# Editing a minibinder against a Cytophagales cytidine deaminase

The target was cytidine deaminase from Cytophagales, or possibly one domain of it.

Target sequence: MAAGFVETDYHALTPEQQQVVEAARQALATAYAPYSDFLVGAALLLQDGSLISGSNQENAAYPSGICAERAALFAYGSRTTRAPITKLAVVAQKRHHNEPAVSAPCGACRQVMLEYELLQQSPFEVIFYYDNKYLVATSARELLPYYFQL

Starting binder, 92 residues: GRKERIKKLLESEYKNMVFKFDKYIEHLRKSKKKTLARDLLPEMLFEYQFFSLDEELLDKVEDYIRNFIDEFEEYFDEEDLEYAERIFDYFR

Computed backbone of the complex, before any changes:
């Protein structure tokens, strides 16, 4: 297994990893995706034990929409006090399908994750669904082999 | 190892990108709104850069974007097309 990634079944996730995945799953209920039918939920677990959730909010004008991960991260960034993020989970589901969809974060969301990881100067795990397993990256840096930095 | 894992994640990103943009393109075909086409192109070009480490996937994304441009050519001006070509050249 390559450093920085762990493949595991849901039940082998730690209690905190399960907590943030479940919060992300609950956030699916507020997803607004009439144009793609691709529902995404995300959640942050902070060092103080609190949770921040987000879900994708599409718009008829594509650039005005937001992905679930960025919805959660920007809500976090807007708080006056911000305990460090320890875990981020993202889950997805296609409308009218019973099974989980692959929820690997897109490049834009990976770039935003890295921004917050660098700002807080400590890694956070990123947890998503792929190929019938949960993948746990030990940091946002592990998901972005190339990143934009000015 | 890590290289193979990253490639598989990029392949998944490509599939999800196409799935999502295909849905917006279906909407564009029905509505025929020039503004939607002009909104989508910059977003597709932004996504293109994230595939630069994998030449095969970069080719696939470029082909996808070029097909989109060809289908909706009447909606784009010369500046739109010149910008797209600069992005394709820069990440090669």
């Amino acid at each position: 297994m390559a450093a920085g990634f762990v493949e595991t079944d849901y039940h082998a996730l730690t209690p905190e990893q399960q907590q943030v995945v479940e919060a992300a799953r609950q956030a699916l209920a507020t997803a607004y995706a009439p144009y793609s039918d691709f529902l995404v939920g995300a959640a942050l677990l902070l060092q103080d034990g609190s949770l921040i959730s987000g879900s994708n909010q599409e718009n008829a004008a594509y650039p005005s929409g937001i992905c679930a991960e960025r919805a959660a991260l920007f809500a976090y960034g807007s708080r006056t006090t911000r305990a460090p993020i320890t875990k981020l989970a993202v889950v997805a589901q296609k409308r009218h399908h019973n099974e989980p969809a692959v929820s690997a974060p897109c490049g834009a969301c990976r770039q935003v994750m890295l921004e917050y990881e660098l700002l807080q100067q400590s890694p956070f795990e990123v947890i998503f669904y792929y190929d019938n397993k949960y993948l746990v990256a030990t940091s946002a840096r592990e998901l972005l082999p190339y990143y934009f930095q000015l | 190892g890590r290289k193979e894992r990253i490639k598989k994640l990029l392949e998944s990103e490509y599939k999800n990108m196409v799935f999502k943009f295909d849905k917006y393109i279906e909407h564009l075909r029905k509505s025929k709104k020039k503004t939607l086409a002009r909104d989508l192109l910059p977003e597709m070009l932004f996504e293109y850069q994230f595939f630069s480490l994998d030449e095969e996937l970069l080719d696939k994304v470029e082909d996808y974007i070029r097909n989109f441009i060809d289908e909706f050519e009447e909606y784009f001006d010369e500046e739109d097309l010149e910008y797209a070509e600069r992005i394709f050249d820069y990440f090669r």

All structures and binding effects here came from computation, and none from measurement.

## Charged positions on the first two helices

The mutant with binder lysine 8 to arginine matched the incumbent, the starting design, in predicted binding. Lys8, on the first helix, had only grazed target Tyr130. Arginine lay against that ring and formed a salt bridge with target Glu7. Elsewhere, binder Leu10 and Phe50 picked up target Tyr146 and Tyr147, respectively, while binder Leu53 lost target Pro145. The added contacts brought no net benefit, and the edit was not kept.

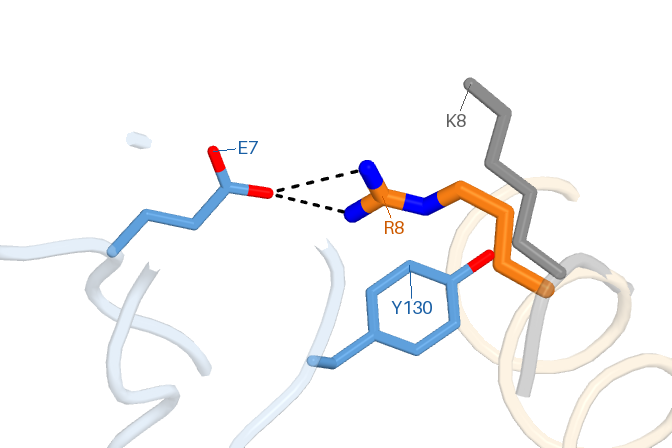
Binder lysine 8 to arginine beside target Glu7 and Tyr130, with the old side chain gray, the new one orange and the target's residues blue. Throughout, dashed lines are the polar contacts of just the one model drawn; the text follows the consensus of the predictions, so the two can differ.

Editing binder glutamate 43 to aspartate weakened the predicted interaction with the target. Glu43, on the second helix, had rested against target Tyr62 and Pro63. The mutant could not be placed on the target with confidence, so its contacts were unknown. Aspartate keeps the charge but is one methylene shorter, which suggested that reach mattered here. Glu43 stayed.

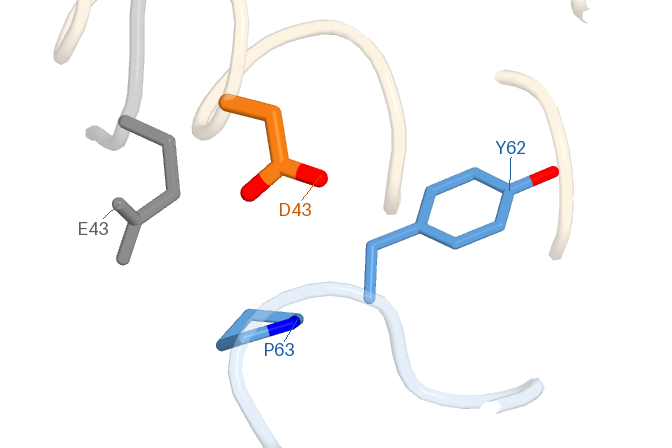
Binder glutamate 43 to aspartate, with target Tyr62 and Pro63.

Binder lysine 8 to methionine was evaluated for its effect on binding, and the computed call was neutral. Methionine turned the glancing contact with target Tyr130 into a fuller one and also reached target Leu135. With lysine, arginine and methionine performing alike, the position seemed to accept a long, flexible side chain with or without a charge. The incumbent was unchanged.

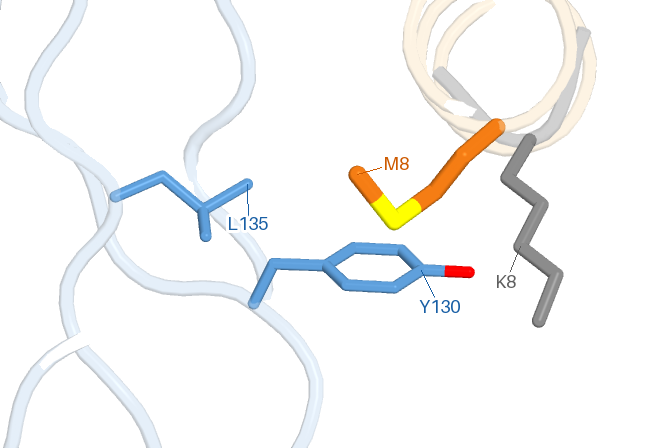
Binder lysine 8 to methionine, with target Tyr130 and Leu135.

According to the prediction, glutamate 13 to tryptophan together with serine 52 to methionine made the binder worse at holding the target. Binder Glu13 had touched target Cys106, hydrogen bonded to the backbone of target Gly107 and formed a salt bridge with target Arg110. Binder Ser52, in a loop, had only brushed target Tyr146. No reliable pose emerged. A bulky, neutral indole cannot replace a carboxylate in those polar interactions, making position 13 the likelier cause, though the edits were not separated. Both were dropped.

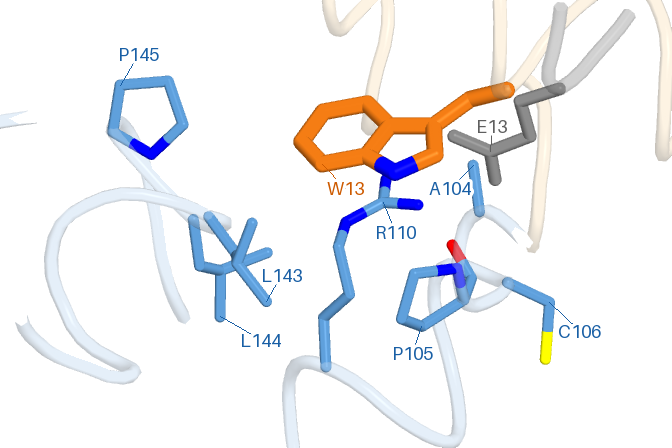
Binder glutamate 13 to tryptophan amid target residues including Pro105, Cys106 and Arg110.

## The target loops bearing Phe38 and Tyr62

In silico, combining binder phenylalanine 19 to arginine, phenylalanine 21 to methionine and leucine 40 to asparagine lowered affinity. Binder Phe19 had lain against target Phe38 and Lys94, while binder Phe21 and Leu40 had met target Tyr62 from the first and second helices. The mutant's placement was uncertain. It had given up two aromatic rings, put a positive charge near a target lysine and made a nonpolar contact polar. Any of these could have contributed, and none was kept.

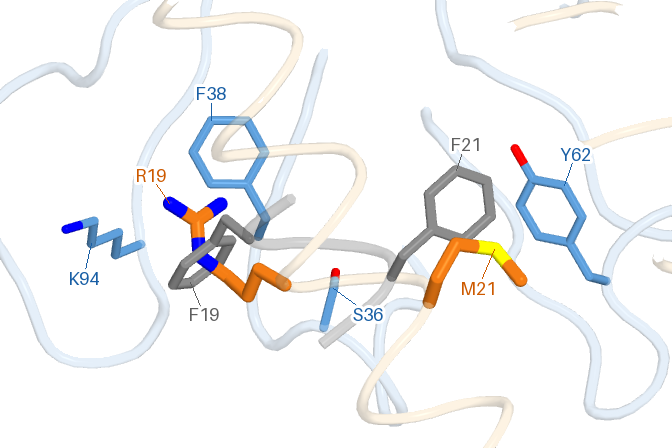
Binder phenylalanine 19 to arginine and phenylalanine 21 to methionine, with target Ser36, Phe38, Tyr62 and Lys94.

The binder with phenylalanine 19 to alanine and serine 31 to glycine underperformed the incumbent in the prediction. Alanine's methyl group could hardly cover target Phe38 and Lys94 as the ring had, although no dependable pose was available to check this. Binder Ser31 had made no lasting target contact, but glycine can destabilize a helix, so either edit might have been responsible. The mutant was discarded.

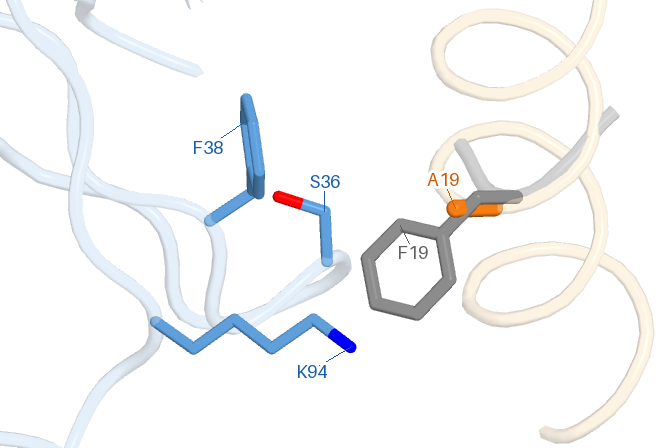
Binder phenylalanine 19 to alanine, with target Ser36, Phe38 and Lys94.

Pairing binder asparagine 16 to serine with tyrosine 24 to leucine weakened the modelled interaction. Binder Asn16 had made only faint contact with target Phe38, Val102 and Ala104. Binder Tyr24, farther along the first helix, had engaged target Tyr35 and Tyr62 and hydrogen bonded to the backbone of target Asn59. The mutant had no well-defined pose. Leucine lacks both the ring and the hydroxyl, so it was the more plausible source of the loss, and the pair was set aside.

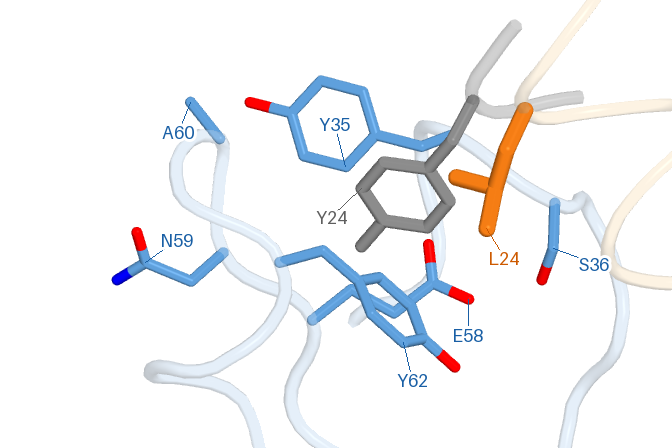
Binder tyrosine 24 to leucine among target residues including Tyr35, Asn59 and Tyr62.

Binder phenylalanine 19 to tryptophan, glutamate 47 to asparagine and leucine 53 to proline were evaluated together, and the predicted effect on binding was favorable. Trp19 kept the contacts with target Phe38 and Lys94 and added a hydrogen bond to the backbone of target Ser36. Binder Asn47 made no steady contact where glutamate had skimmed target Gly107, and binder Pro53 retained target Pro145 but gave up target Tyr146.

Beyond the edited sites, binder Asn16 settled against target Phe38 and hydrogen bonded to the backbone of target Val102. Binder Phe91 gained target Tyr146, and binder Leu9 lost target Phe128. Tryptophan offers a broad ring plus an NH donor, an attractive explanation, but no mutant isolated it. All three edits were carried forward in the new incumbent.

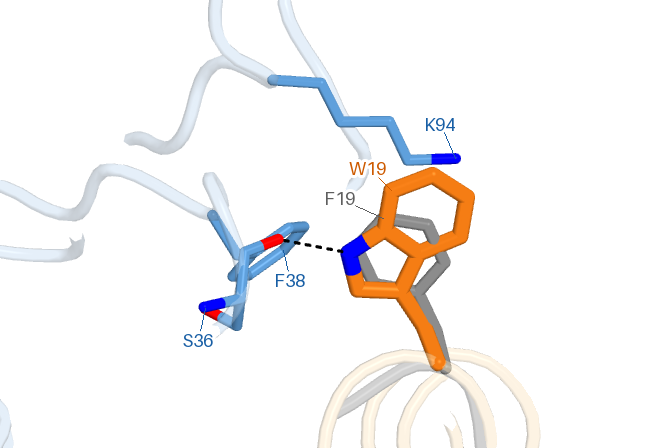
Binder phenylalanine 19 to tryptophan, with target Ser36, Phe38 and Lys94.

According to the prediction, isoleucine 6 to glutamate, leucine 10 to phenylalanine and tryptophan 19 to leucine left the binder far worse at holding the target. Binder Ile6 had sat against target Pro145, binder Leu10 had grazed target Arg110, and binder Trp19 had engaged target Ser36, Phe38 and Lys94. The pose became unreliable. Placing a charge at a nonpolar contact and removing the indole were both plausible costs, and crowding at position 10 could not be excluded. The incumbent stood.

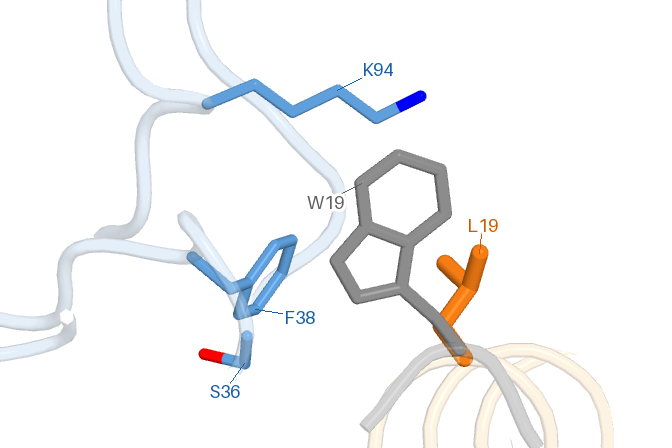
Binder tryptophan 19 to leucine, with target Ser36, Phe38 and Lys94.

## Along the binder's first helix

In silico, binder leucine 9 to serine, glutamate 11 to aspartate and phenylalanine 91 to leucine sharply lowered affinity. Binder Leu9 had nestled among target Ala104, Arg110 and Leu143, while binder Glu11 had scarcely reached target Tyr130. Binder Phe91, on the fourth helix, had leaned on target Tyr146. The new contacts could not be resolved. Serine would probably leave the space around position 9 unfilled, and leucine would offer less surface to the tyrosine, but their shares of the loss were unknown. None of the edits was retained.

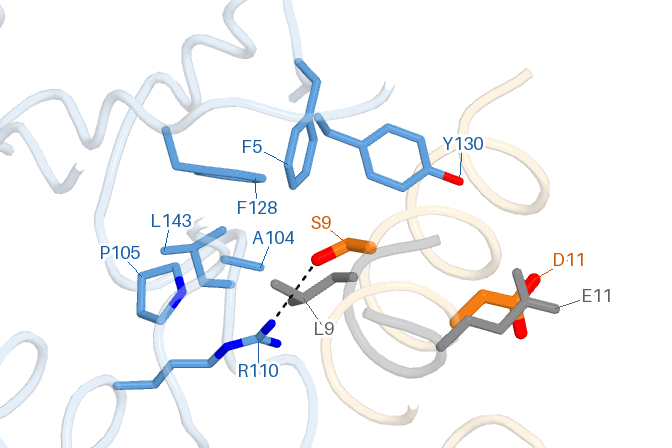
Binder leucine 9 to serine and glutamate 11 to aspartate, with target residues including Ala104, Arg110, Tyr130 and Leu143.

The mutant with binder asparagine 16 to glutamate fell short of the incumbent in computed binding. Glutamate still touched target Phe38, but the hydrogen bond to the backbone of target Val102 disappeared. Asparagine's amide can donate a hydrogen bond and a carboxylate cannot, which may explain the loss. Binder Phe91 also lost target Tyr146, while the backbone of binder Gln49 gained a hydrogen bond to that residue. Asn16 stayed.

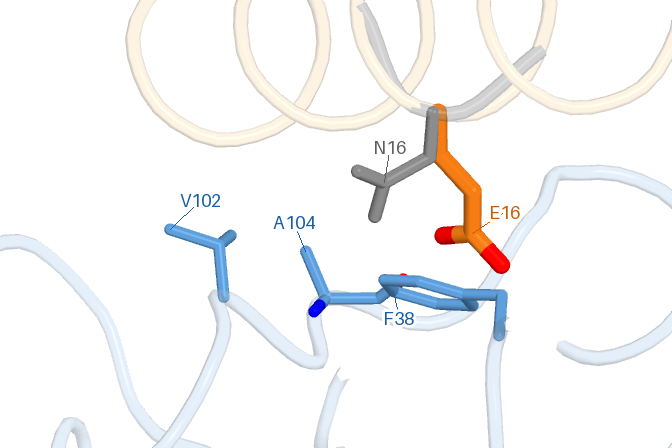
Binder asparagine 16 to glutamate, with target Phe38, Val102 and Ala104.

Editing binder arginine 2 to glutamine and isoleucine 6 to serine weakened the predicted interaction. Binder Arg2 had formed a salt bridge with target Glu142, and binder Ile6 had contacted target Pro145. The mutant lacked a trustworthy pose, but neutral glutamine cannot form that salt bridge and serine offers little nonpolar surface. Both polar replacements of Ile6 had now appeared in poorer mutants, though never alone. The pair was dropped.

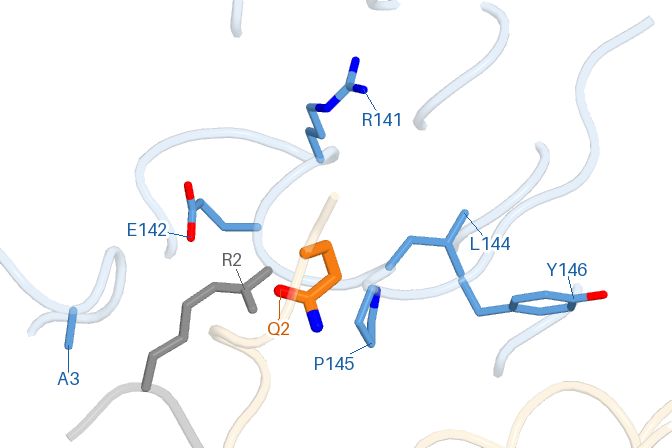
Binder arginine 2 to glutamine, laid onto the earlier design's pose, with target residues including Arg141, Glu142 and Pro145.

For binder arginine 5 to leucine with phenylalanine 46 to tyrosine, the computed call on binding was favorable. In the incumbent, Arg5 had touched target Phe5 and hydrogen bonded to its backbone. Leucine gave up that bond but covered both Phe5 and Val6 on the target strand. On the binder's second helix, Tyr46 kept target Ala108 and added target Phe148. Binder Leu9 also regained target Phe128, and binder Phe50 reached target Phe148. Broader nonpolar contact seemed to help, although this mutant alone could not divide the credit. It became the incumbent, with both edits.

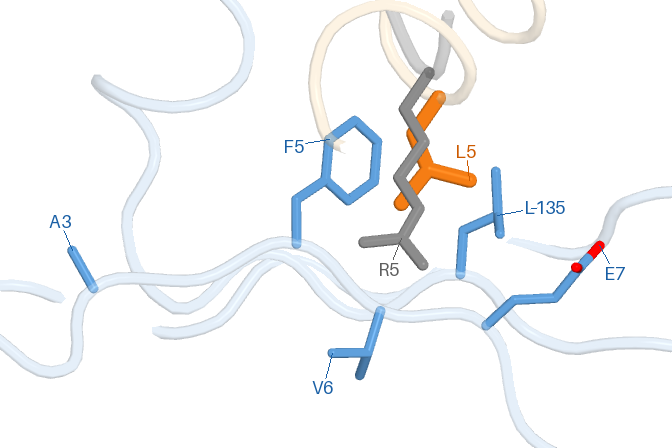
Binder arginine 5 to leucine, with target residues including Phe5, Val6 and Glu7.

## Around target Tyr35, Gly107 and Phe5

According to the prediction, lysine 23 to valine, tyrosine 24 to phenylalanine and phenylalanine 91 to leucine made the binder much worse at holding the target. Binder position 23 traded target Ser36 for Tyr35. Binder Phe24 kept target Tyr62 and gained Ala60, but lost Tyr35 and the hydrogen bond to the Asn59 backbone, as expected without a hydroxyl. Binder Leu91 barely reached target Tyr146.

Contacts also shifted along the first helix. Binder Arg2 gained target Arg141 and Pro145, binder Leu5 exchanged target Val6 for Phe128, and binder Ile6 and Asn16 lost target Phe5 and Phe38, respectively. Tyr24 and Phe91 had each now been replaced in two poorer mutants, which suggested, without proving, that both mattered. The incumbent was retained.

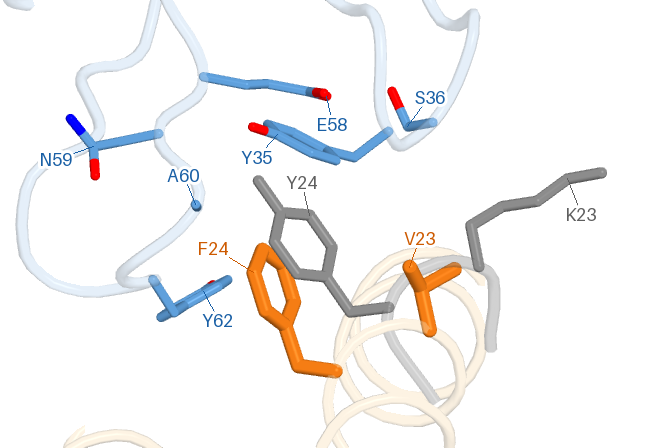
Binder tyrosine 24 to phenylalanine and lysine 23 to valine, with target residues including Tyr35, Ser36, Asn59 and Tyr62.

In silico, binder leucine 10 to tyrosine, glutamine 49 to methionine and phenylalanine 50 to methionine greatly reduced affinity. Binder Tyr10 made fuller contact with target Arg110 and reached target Pro145, and binder Leu5 gained target Glu7. Binder Met49, however, lost glutamine's light contacts with target Tyr146 and Phe148. Binder Phe50 had spanned target Gly107, Ala108, Gln111 and Phe148, whereas methionine held only Gly107 and Phe148. A flat ring probably covered this surface better than a flexible chain, though the other edits might have contributed. All were discarded.

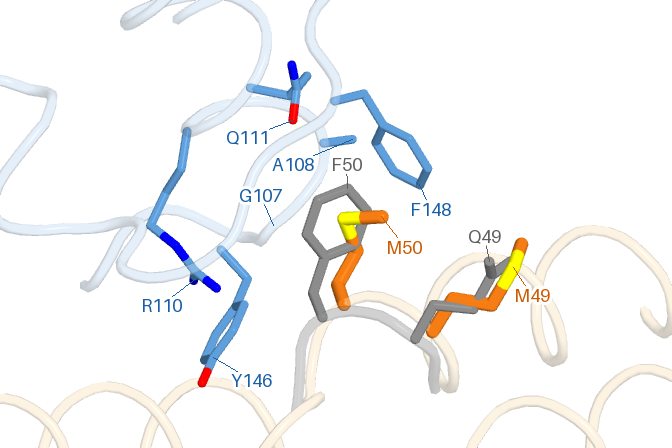
Binder phenylalanine 50 to methionine and glutamine 49 to methionine, with target residues including Gly107, Ala108, Gln111 and Phe148.

The binder with leucine 5 to arginine underperformed the incumbent in predicted binding. The restored arginine touched target Phe5 but lost target Val6. Because Tyr46 remained in the binder, this reversal isolated a benefit from Leu5, probably because its branched, nonpolar side chain suited those two hydrophobic residues. It did not establish whether Tyr46 helped too. Leu5 stayed.

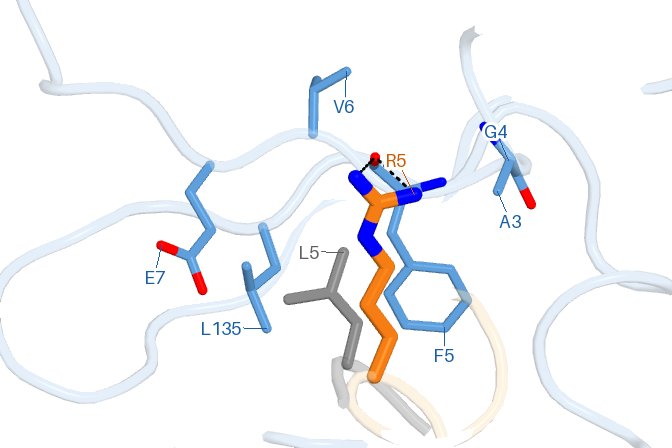
Binder leucine 5 to arginine, with target residues including Phe5, Val6 and Glu7.

Editing binder glutamate 13 to aspartate strengthened the predicted interaction. Aspartate preserved the contact with target Cys106, the hydrogen bond to the Gly107 backbone and the salt bridge with Arg110, so the contacts did not explain the gain. Perhaps the shorter side chain lost less freedom on binding. The same shortening had been unfavorable at binder position 43, a reminder that even a conservative edit depends on its surroundings. Asp13 was kept.

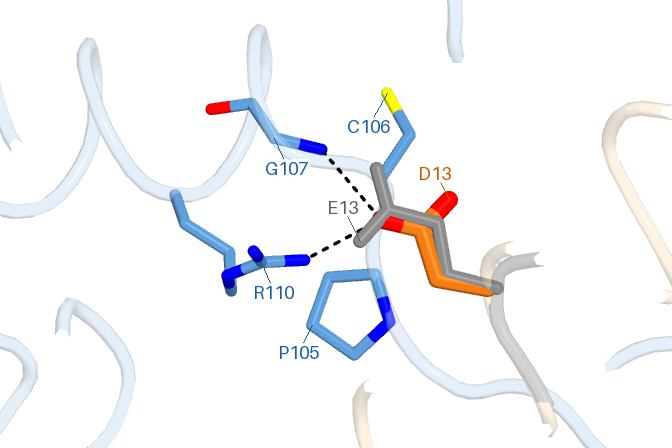
Binder glutamate 13 to aspartate, with target Pro105, Cys106, Gly107 and Arg110.

## The whole interface

That mutant was the best design overall, with a confidently modelled interface and far better predicted binding than the start. It carried the new binder residues Leu5, Asp13, Trp19, Tyr46, Asn47 and Pro53.

Final binder: GRKELIKKLLESDYKNMVWKFDKYIEHLRKSKKKTLARDLLPEMLYNYQFFSPDEELLDKVEDYIRNFIDEFEEYFDEEDLEYAERIFDYFR

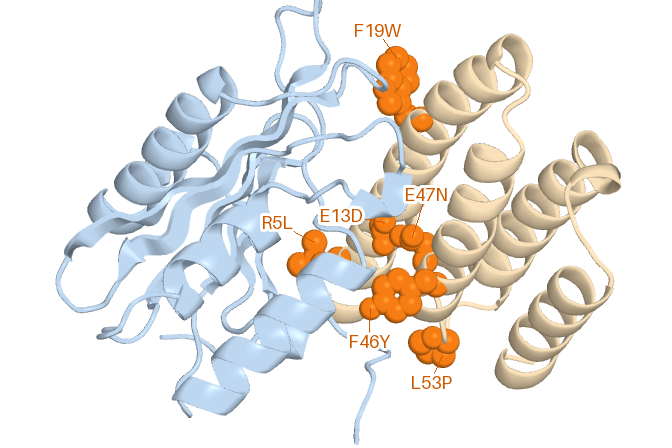
The whole final complex, with the target pale blue, the binder pale orange and the side chains that differ from the start as orange spheres.

Single edits gave the clearest account of what this target wanted. The predictions favored leucine at binder position 5 against target Phe5 and Val6, and a short carboxylate at 13 beside target Gly107 and Arg110. They also favored asparagine at 16 for the target Val102 backbone, and glutamate's reach at 43 toward target Tyr62. Binder position 8 tolerated each long side chain tried.

With less certainty, since these edits came in groups, the predictions favored aromatic binder residues: Trp19 against target Phe38 and Lys94, Tyr24 at target Tyr35, Asn59 and Tyr62, Phe50 over target Ala108 and Phe148, and Phe91 against target Tyr146. They likewise favored keeping binder Ile6 and Leu9 nonpolar, and binder Arg2 positive opposite target Glu142. The edits to avoid were those that shrank these rings, made the nonpolar contacts polar or removed hydrogen bonds to the target's backbone at binder positions 13, 16 and 24.